# A nanobody against a putative pterin-4-alpha-carbinolamine dehydratase

We start with a 123-residue nanobody that sits with all three CDR loops against a mostly helical face of its target, a putative pterin-4-alpha-carbinolamine dehydratase from unclassified Elusimicrobiota. Every structure and outcome here is computed, with nothing measured in a lab.

The target: MEALKEEEIQEKLRYLPNWKVENNTLVRMQTFPNYLDALEFVYKVGHAAETADHHPDIFMNYKRVTVKYWTHRANGITELDFKMAGIVEKLVTENYHERDAKN

The starting design: QVQLQESGGGLVQAGGSLRLSCTASGRLRFVLYMGWFRQAPGKDREFVAAIDLVVDTTDNAGSVKGRFTISRDNAKNTVYLQMNSLKPEDTAVYYCAAGSHFPRLTLETVDYWGQGTQVTVSS

Folding the sequences together gives this model.
């Protein structure tokens, strides 16, 4: 699997507006309404990563979670990283019925 | 902690269809799998189908492949088993099951069972 060109990355990012590229890495930051929502999200991201055998870096600071995806063997961002980003984005949506309260 | 409520069982002629539903309630936050097992008279309970609630992949027993489809509705915490081309050998009590143990739902890893719903397929 080859690293995507910058143009390809920017085109794919149009469909993932909550994701950005920092240091040749896909990055998603999310603050959750409470600590258990954040933990549940981390747990489910970990499950999806293990199922796909493609693991992100995950940073959890209280209710804030940052997920970072890149492909080490490609030294860049690949189609698989975007596939995983899509799965992660769906998990945010599913865990977020309380997100509209945004207090 | 988790309650599972089945519906949709009944009597149907061979070749017919039924749709089973299972609604989950309670502490669902860390449940990874939901699915169906069945037990015919005089036989052991056996796996039918399961869905991974995180990645939406499905698994079906070979005996029902192509005839049964498992799906879910996240908004209702509900899992469905669409059973088509039913045969007399599909006659059994069907149990909804849920579990949280990677990598799959098995008899040994089920954490929660429903009470079961009877499916009877006549010739």
């Amino acid at each position: 699997m080859e690293a995507l060109k910058e143009e390809e990355i920017q085109e794919k990012l149009r469909y993932l507006p909550n994701w950005k590229v920092e240091n040749n890495t896909l990055v998603r930051m999310q603050t959750f309404p409470n600590y258990l929502d954040a933990l549940e999200f981390v747990y489910k991201v970990g499950h999806a990563a293990e199922t796909a055998d493609h693991h992100p870096d995950i940073f959890m600071n209280y209710k804030r979670v940052t997920v970072k995806y890149w492909t080490h063997r490609a030294n860049g961002i690949t189609e698989l990283d975007f596939k995983m980003a899509g799965i992660v984005e769906k998990l945010v949506t599913e865990n977020y019925h309380e997100r509209d309260a945004k207090n | 902690q988790v309650q599972l409520q089945e519906s949709g069982g009944g009597l149907v002629q061979a070749g017919g269809s039924l749709r089973l539903s299972c609604t989950a309630s309670g502490r669902l936050r860390f449940v990874l799998y939901m699915g169906w097992f069945r037990q015919a008279p005089g036989k052991d309970r056996e796996f039918v189908a399961a869905i991974d609630l995180v990645v939406d992949t499905t698994d079906n027993a070979g005996s029902v492949k192509g005839r049964f489809t498992i799906s879910r509705d996240n908004a209702k915490n509900t899992v469905y088993l669409q059973m088509n081309s039913l045969k007399p050998e599909d006659t059994a009590v069907y149990y909804c099951a849920a579990g949280s143990h990677f990598p799959r739902l098995t008899l040994e890893t089920v954490d929660y069972w429903g009470q079961g719903t009877q499916v009877t397929v006549s010739s």

Numbering runs sequentially along each chain, without an antibody scheme. In CDR1, binder Arg29 forms salt bridges with target Asp37 and Glu40, while binder Phe30 and Leu32 lie against target Tyr43. In CDR2, Asp52 hydrogen-bonds to target His47, and Val54 and Val55 provide nonpolar contact nearby. From CDR3, Phe102 rests on target His47 and Glu50. We compare each candidate with the reference, meaning the best design so far.

1. R29F+F30G ranks worse than the start. The binder gives up the charge that pairs with target Asp37 and Glu40, along with the ring that lies on target Glu40 and Tyr43. No reliable pose emerges, so we cannot say which loss matters.

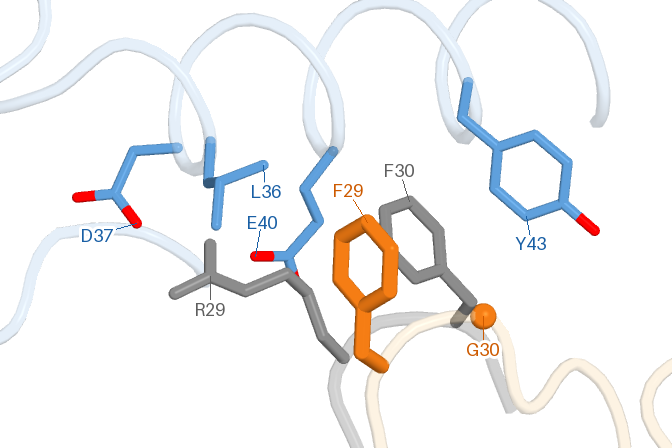
R29F+F30G overlaid on the earlier pose, with old side chains gray, new ones orange, and target Leu36, Asp37, Glu40 and Tyr43 blue. Only one of the repeated predictions is pictured each time, with dashes for its possible hydrogen bonds; the text goes by what most predictions agree on, which may be fewer bonds.

2. R29F+L32I is also expected to hurt. Binder Phe30 stays this time, but Arg29 goes, and the leucine against target Tyr43 and His47 becomes its beta-branched isomer. The placement is uncertain, leaving no new contacts to interpret.

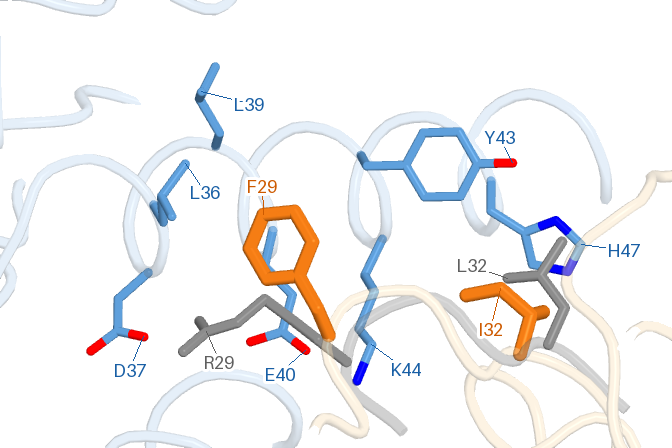
R29F+L32I beside target Leu36, Asp37, Glu40, Tyr43 and His47.

3. For R29S+S100M, the predicted effect is negative. Serine lacks arginine's reach toward the target's acids, and methionine adds bulk where binder Ser100 only grazes target Tyr43. Either might contribute, but there is no dependable pose to check.

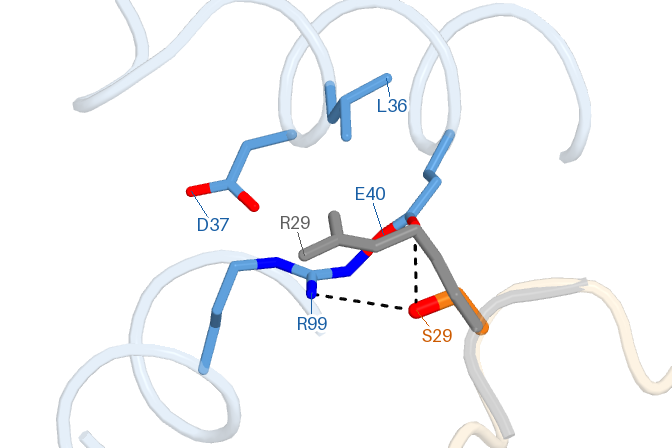
R29S with target Leu36, Asp37, Glu40 and Arg99.

4. F30E+L32W is expected to be a weaker binder, so the start remains our reference. One change puts an acid near target Glu40, and the other a large ring near target Tyr43 and His47. Repulsion and crowding are plausible, though the pose is unresolved.

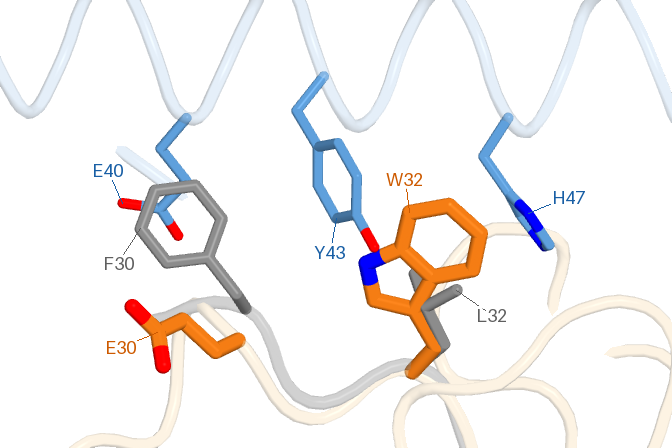
F30E+L32W overlaid on the earlier pose, near target Glu40, Tyr43 and His47.

5. With L32I+F102P, predicted binding is far stronger, and we carry both changes forward. Binder Ile32 keeps the contacts with target Tyr43 and His47. Pro102 only brushes those residues, whereas the phenylalanine lay against target His47 and Glu50. Elsewhere, binder Arg27 gains a salt bridge to target Asp37, and binder Phe30 adds contact with target Leu39 and a backbone hydrogen bond to Glu40. Perhaps a less bulky, stiffer CDR3 lets CDR1 settle more closely.

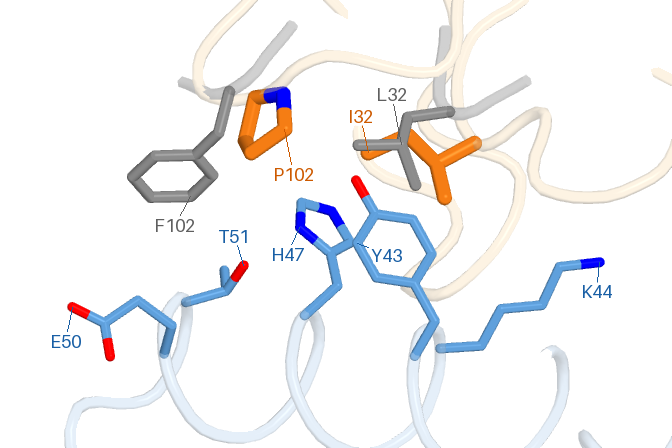
L32I+F102P beside target Tyr43, Lys44, His47, Glu50 and Thr51.

6. R29F+F30G+I32V ranks worse than this new reference. Binder Phe29 touches target Leu36 and Glu40 but cannot form salt bridges. Gly30 keeps the backbone hydrogen bond while losing the packing against target Leu39, Glu40 and Tyr43. Val32 retains its neighbors and adds target Lys44. The missing ring at binder position 30 is a reasonable suspect, although it is not tested alone.

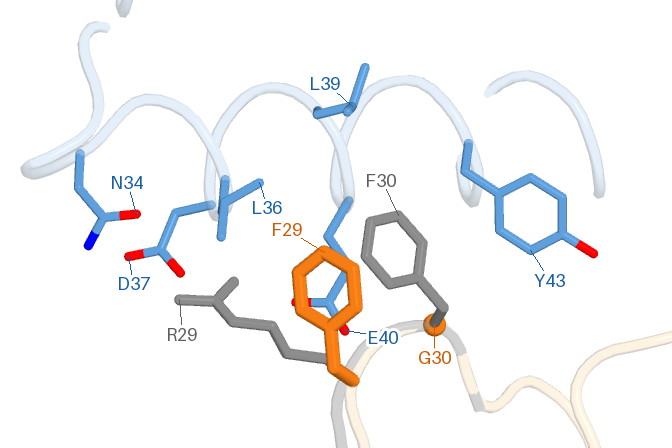
R29F+F30G among target Leu36, Asp37, Leu39, Glu40 and Tyr43.

7. R29F+I32L+P102F is expected to hurt a great deal. It amounts to the starting design with phenylalanine at position 29, so it undoes the accepted changes and removes the arginine facing target Asp37 and Glu40. The binder cannot be placed with confidence.

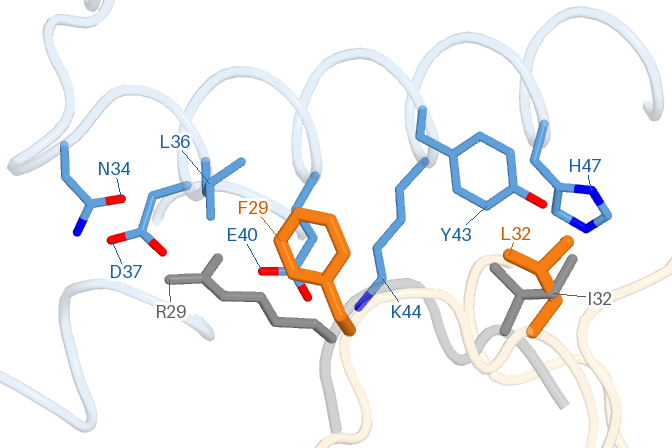
R29F+I32L near target Leu36, Asp37, Glu40, Tyr43 and His47.

8. The predicted effect of R27L+Y33L is strongly negative. Binder Arg27 had paired with target Asp37, and binder Tyr33 had skimmed target His47; neither leucine finds a steady partner. Binder Arg29 also loses its bridge to target Glu40. Some added packing on target Lys44 and His47 apparently cannot offset the lost charge pairing, though Tyr33 could matter too.

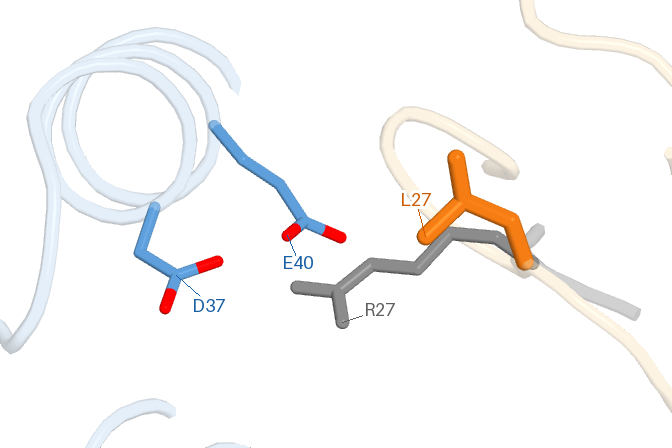
R27L with target Asp37 and Glu40.

9. R29M+V55F+P102A ranks far worse. The binder loses a charge facing the target's acids, gains a large ring where valine met target Ala48, and gives up proline's backbone constraint. Without a trustworthy pose, we cannot separate these effects.

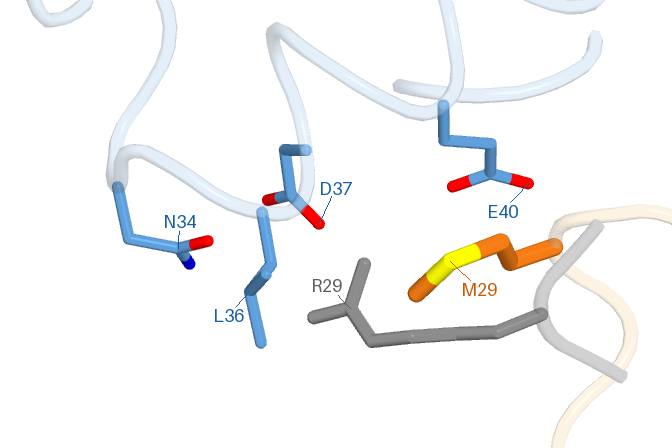
R29M beside target Asn34, Leu36, Asp37 and Glu40.

10. Predicted binding is much weaker with L28V+Y33L+V54Y. In the reference, binder Leu28 and Tyr33 hardly meet the target, while Val54 nestles among target Lys44, His47, Ala48 and Leu91. Tyrosine may be too large for that space, but the candidate's position is too uncertain to tell.

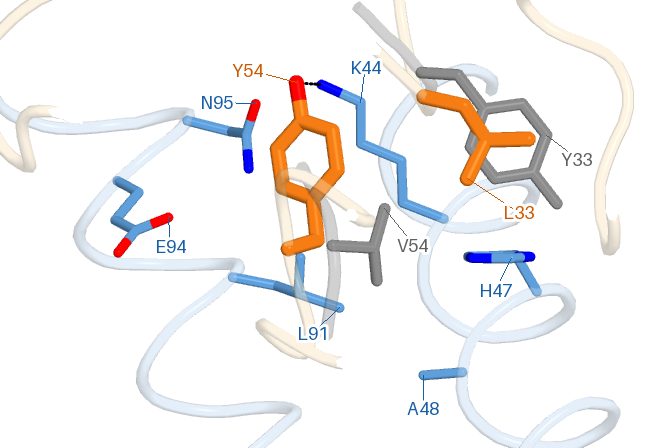
Y33L+V54Y with target Lys44, His47, Ala48 and Leu91.

11. R29F+I32L ranks about the same, and the reference stays. Binder Phe29 keeps contact with target Leu36 without the salt bridges, and binder Phe30 now reaches that leucine too. Leu32 sits on target Tyr43 and His47 as isoleucine did. So Arg29 seems replaceable in this setting. Now recall candidate 7, which ranks far worse and differs from this one only in having Phe102. That pair isolates a predicted preference for proline over phenylalanine.

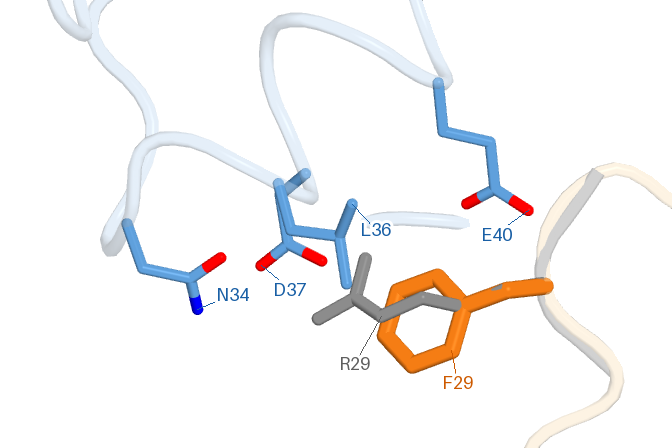
R29F beside target Asn34, Leu36, Asp37 and Glu40.

12. I32T+S100D is expected to be a much weaker binder. In the reference, both positions meet target Tyr43, Ile32 through packing and Ser100 through a backbone hydrogen bond. Extra polarity and charge may be poorly accommodated beside that ring, although we have no reliable pose to confirm it.

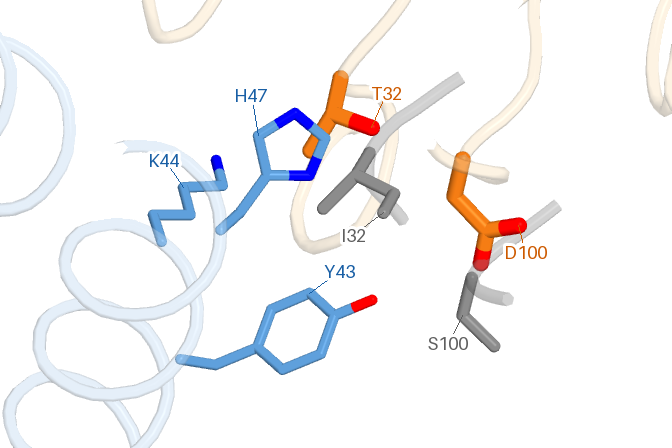
I32T+S100D near target Tyr43, Lys44 and His47.

13. I32L+S100T+H101S is expected to help, and this candidate becomes the reference. Binder Leu32 still lies on target Tyr43 and His47, Thr100 keeps the backbone hydrogen bond to that tyrosine, and Ser101 touches it as lightly as histidine did. Farther away, binder Arg27 gains contact with target Tyr96. The local contacts do not explain the gain, and no single change can take the credit.

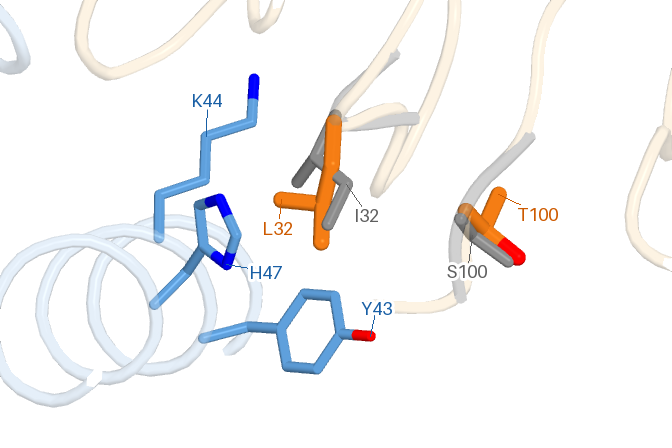
I32L+S100T near target Tyr43, Lys44 and His47.

14. D52N+V54E+S101G has a large negative predicted effect. It neutralizes the binder aspartate that bonds to target His47, introduces charge where valine met target Ala48 and Leu91, and may loosen CDR3. Any of these could contribute, since the pose is unresolved.

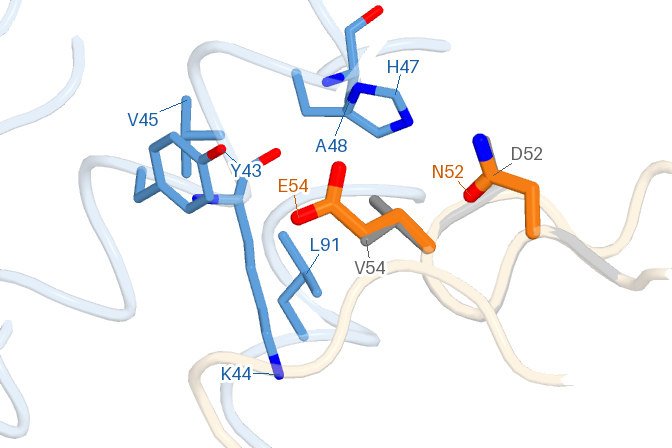
D52N+V54E overlaid on the earlier pose, by target Lys44, His47, Ala48 and Leu91.

15. F30Y+L32I ranks far worse. Binder Tyr30 stays on target Glu40 and Tyr43 but loses Leu39 and the backbone hydrogen bond, while binder Ile32 loses target Tyr43. Binder Arg29 gains some contact, but Arg27 lets go of target Asp37, Glu40 and Tyr96. Because Ile32 was tolerated earlier, we might infer that the added hydroxyl fits poorly near target Leu39 and shifts CDR1.

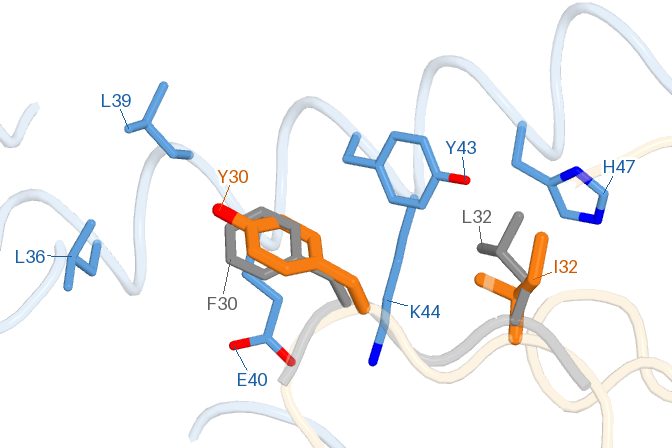
F30Y+L32I among target Leu36, Leu39, Glu40, Tyr43 and His47.

16. With R27K+D52Y, predicted binding is far weaker. Lysine keeps the charge but lacks the broad, flat end of binder Arg27, a residue that meets target Asp37, Glu40 and Tyr96. Tyrosine replaces the small hydrogen-bond partner of target His47. No convincing pose emerges to distinguish the two.

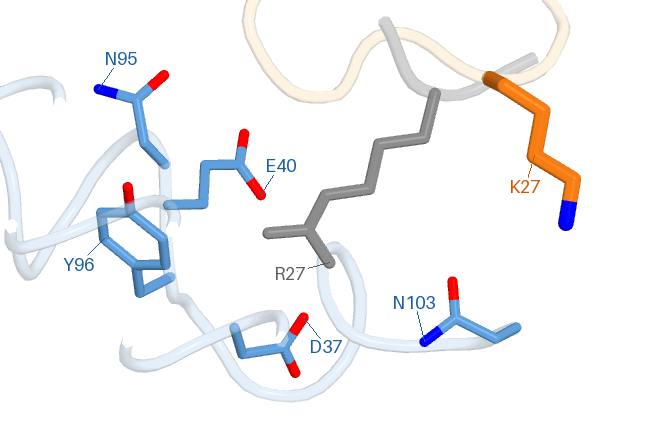
R27K with target Asp37, Glu40, Asn95 and Tyr96.

The best design overall is candidate 13, which ranks far better than the start. It carries S100T+H101S+F102P, with position 32 back at leucine.

Its sequence: QVQLQESGGGLVQAGGSLRLSCTASGRLRFVLYMGWFRQAPGKDREFVAAIDLVVDTTDNAGSVKGRFTISRDNAKNTVYLQMNSLKPEDTAVYYCAAGTSPPRLTLETVDYWGQGTQVTVSS

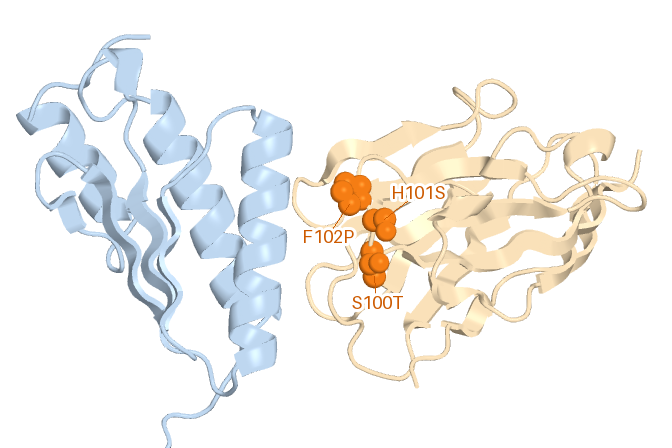
The final complex, with the target pale blue, the binder pale orange, and side chains that differ from the start as orange spheres.

So what does this target want? At its acidic patch, Asp37 and Glu40, the predictions favor arginine at binder position 27. Binder Arg29 pairs there too, although phenylalanine can be tolerated in its place. Across target Leu39, Tyr43 and His47, they favor nonpolar side chains: phenylalanine at binder position 30, and leucine or isoleucine at 32.

In CDR2, the favored design keeps a small hydrogen-bond partner, Asp52, for target His47, and compact valines at 54 and 55 around target Ala48. Binder Asp56 and framework Arg72 pair with target Lys90 and Glu94, respectively, but are never varied. In CDR3, the predictions favor proline at 102, together with Thr100 and Ser101 beside target Tyr43.

The clearest thing to avoid is phenylalanine at binder position 102, even though it makes more direct contact than proline. More tentatively, since the changes come in groups, the predictions disfavor replacing binder Arg27, Phe30 or Asp52, putting a polar or very large residue at 32, and adding bulk or charge around 54 and 55.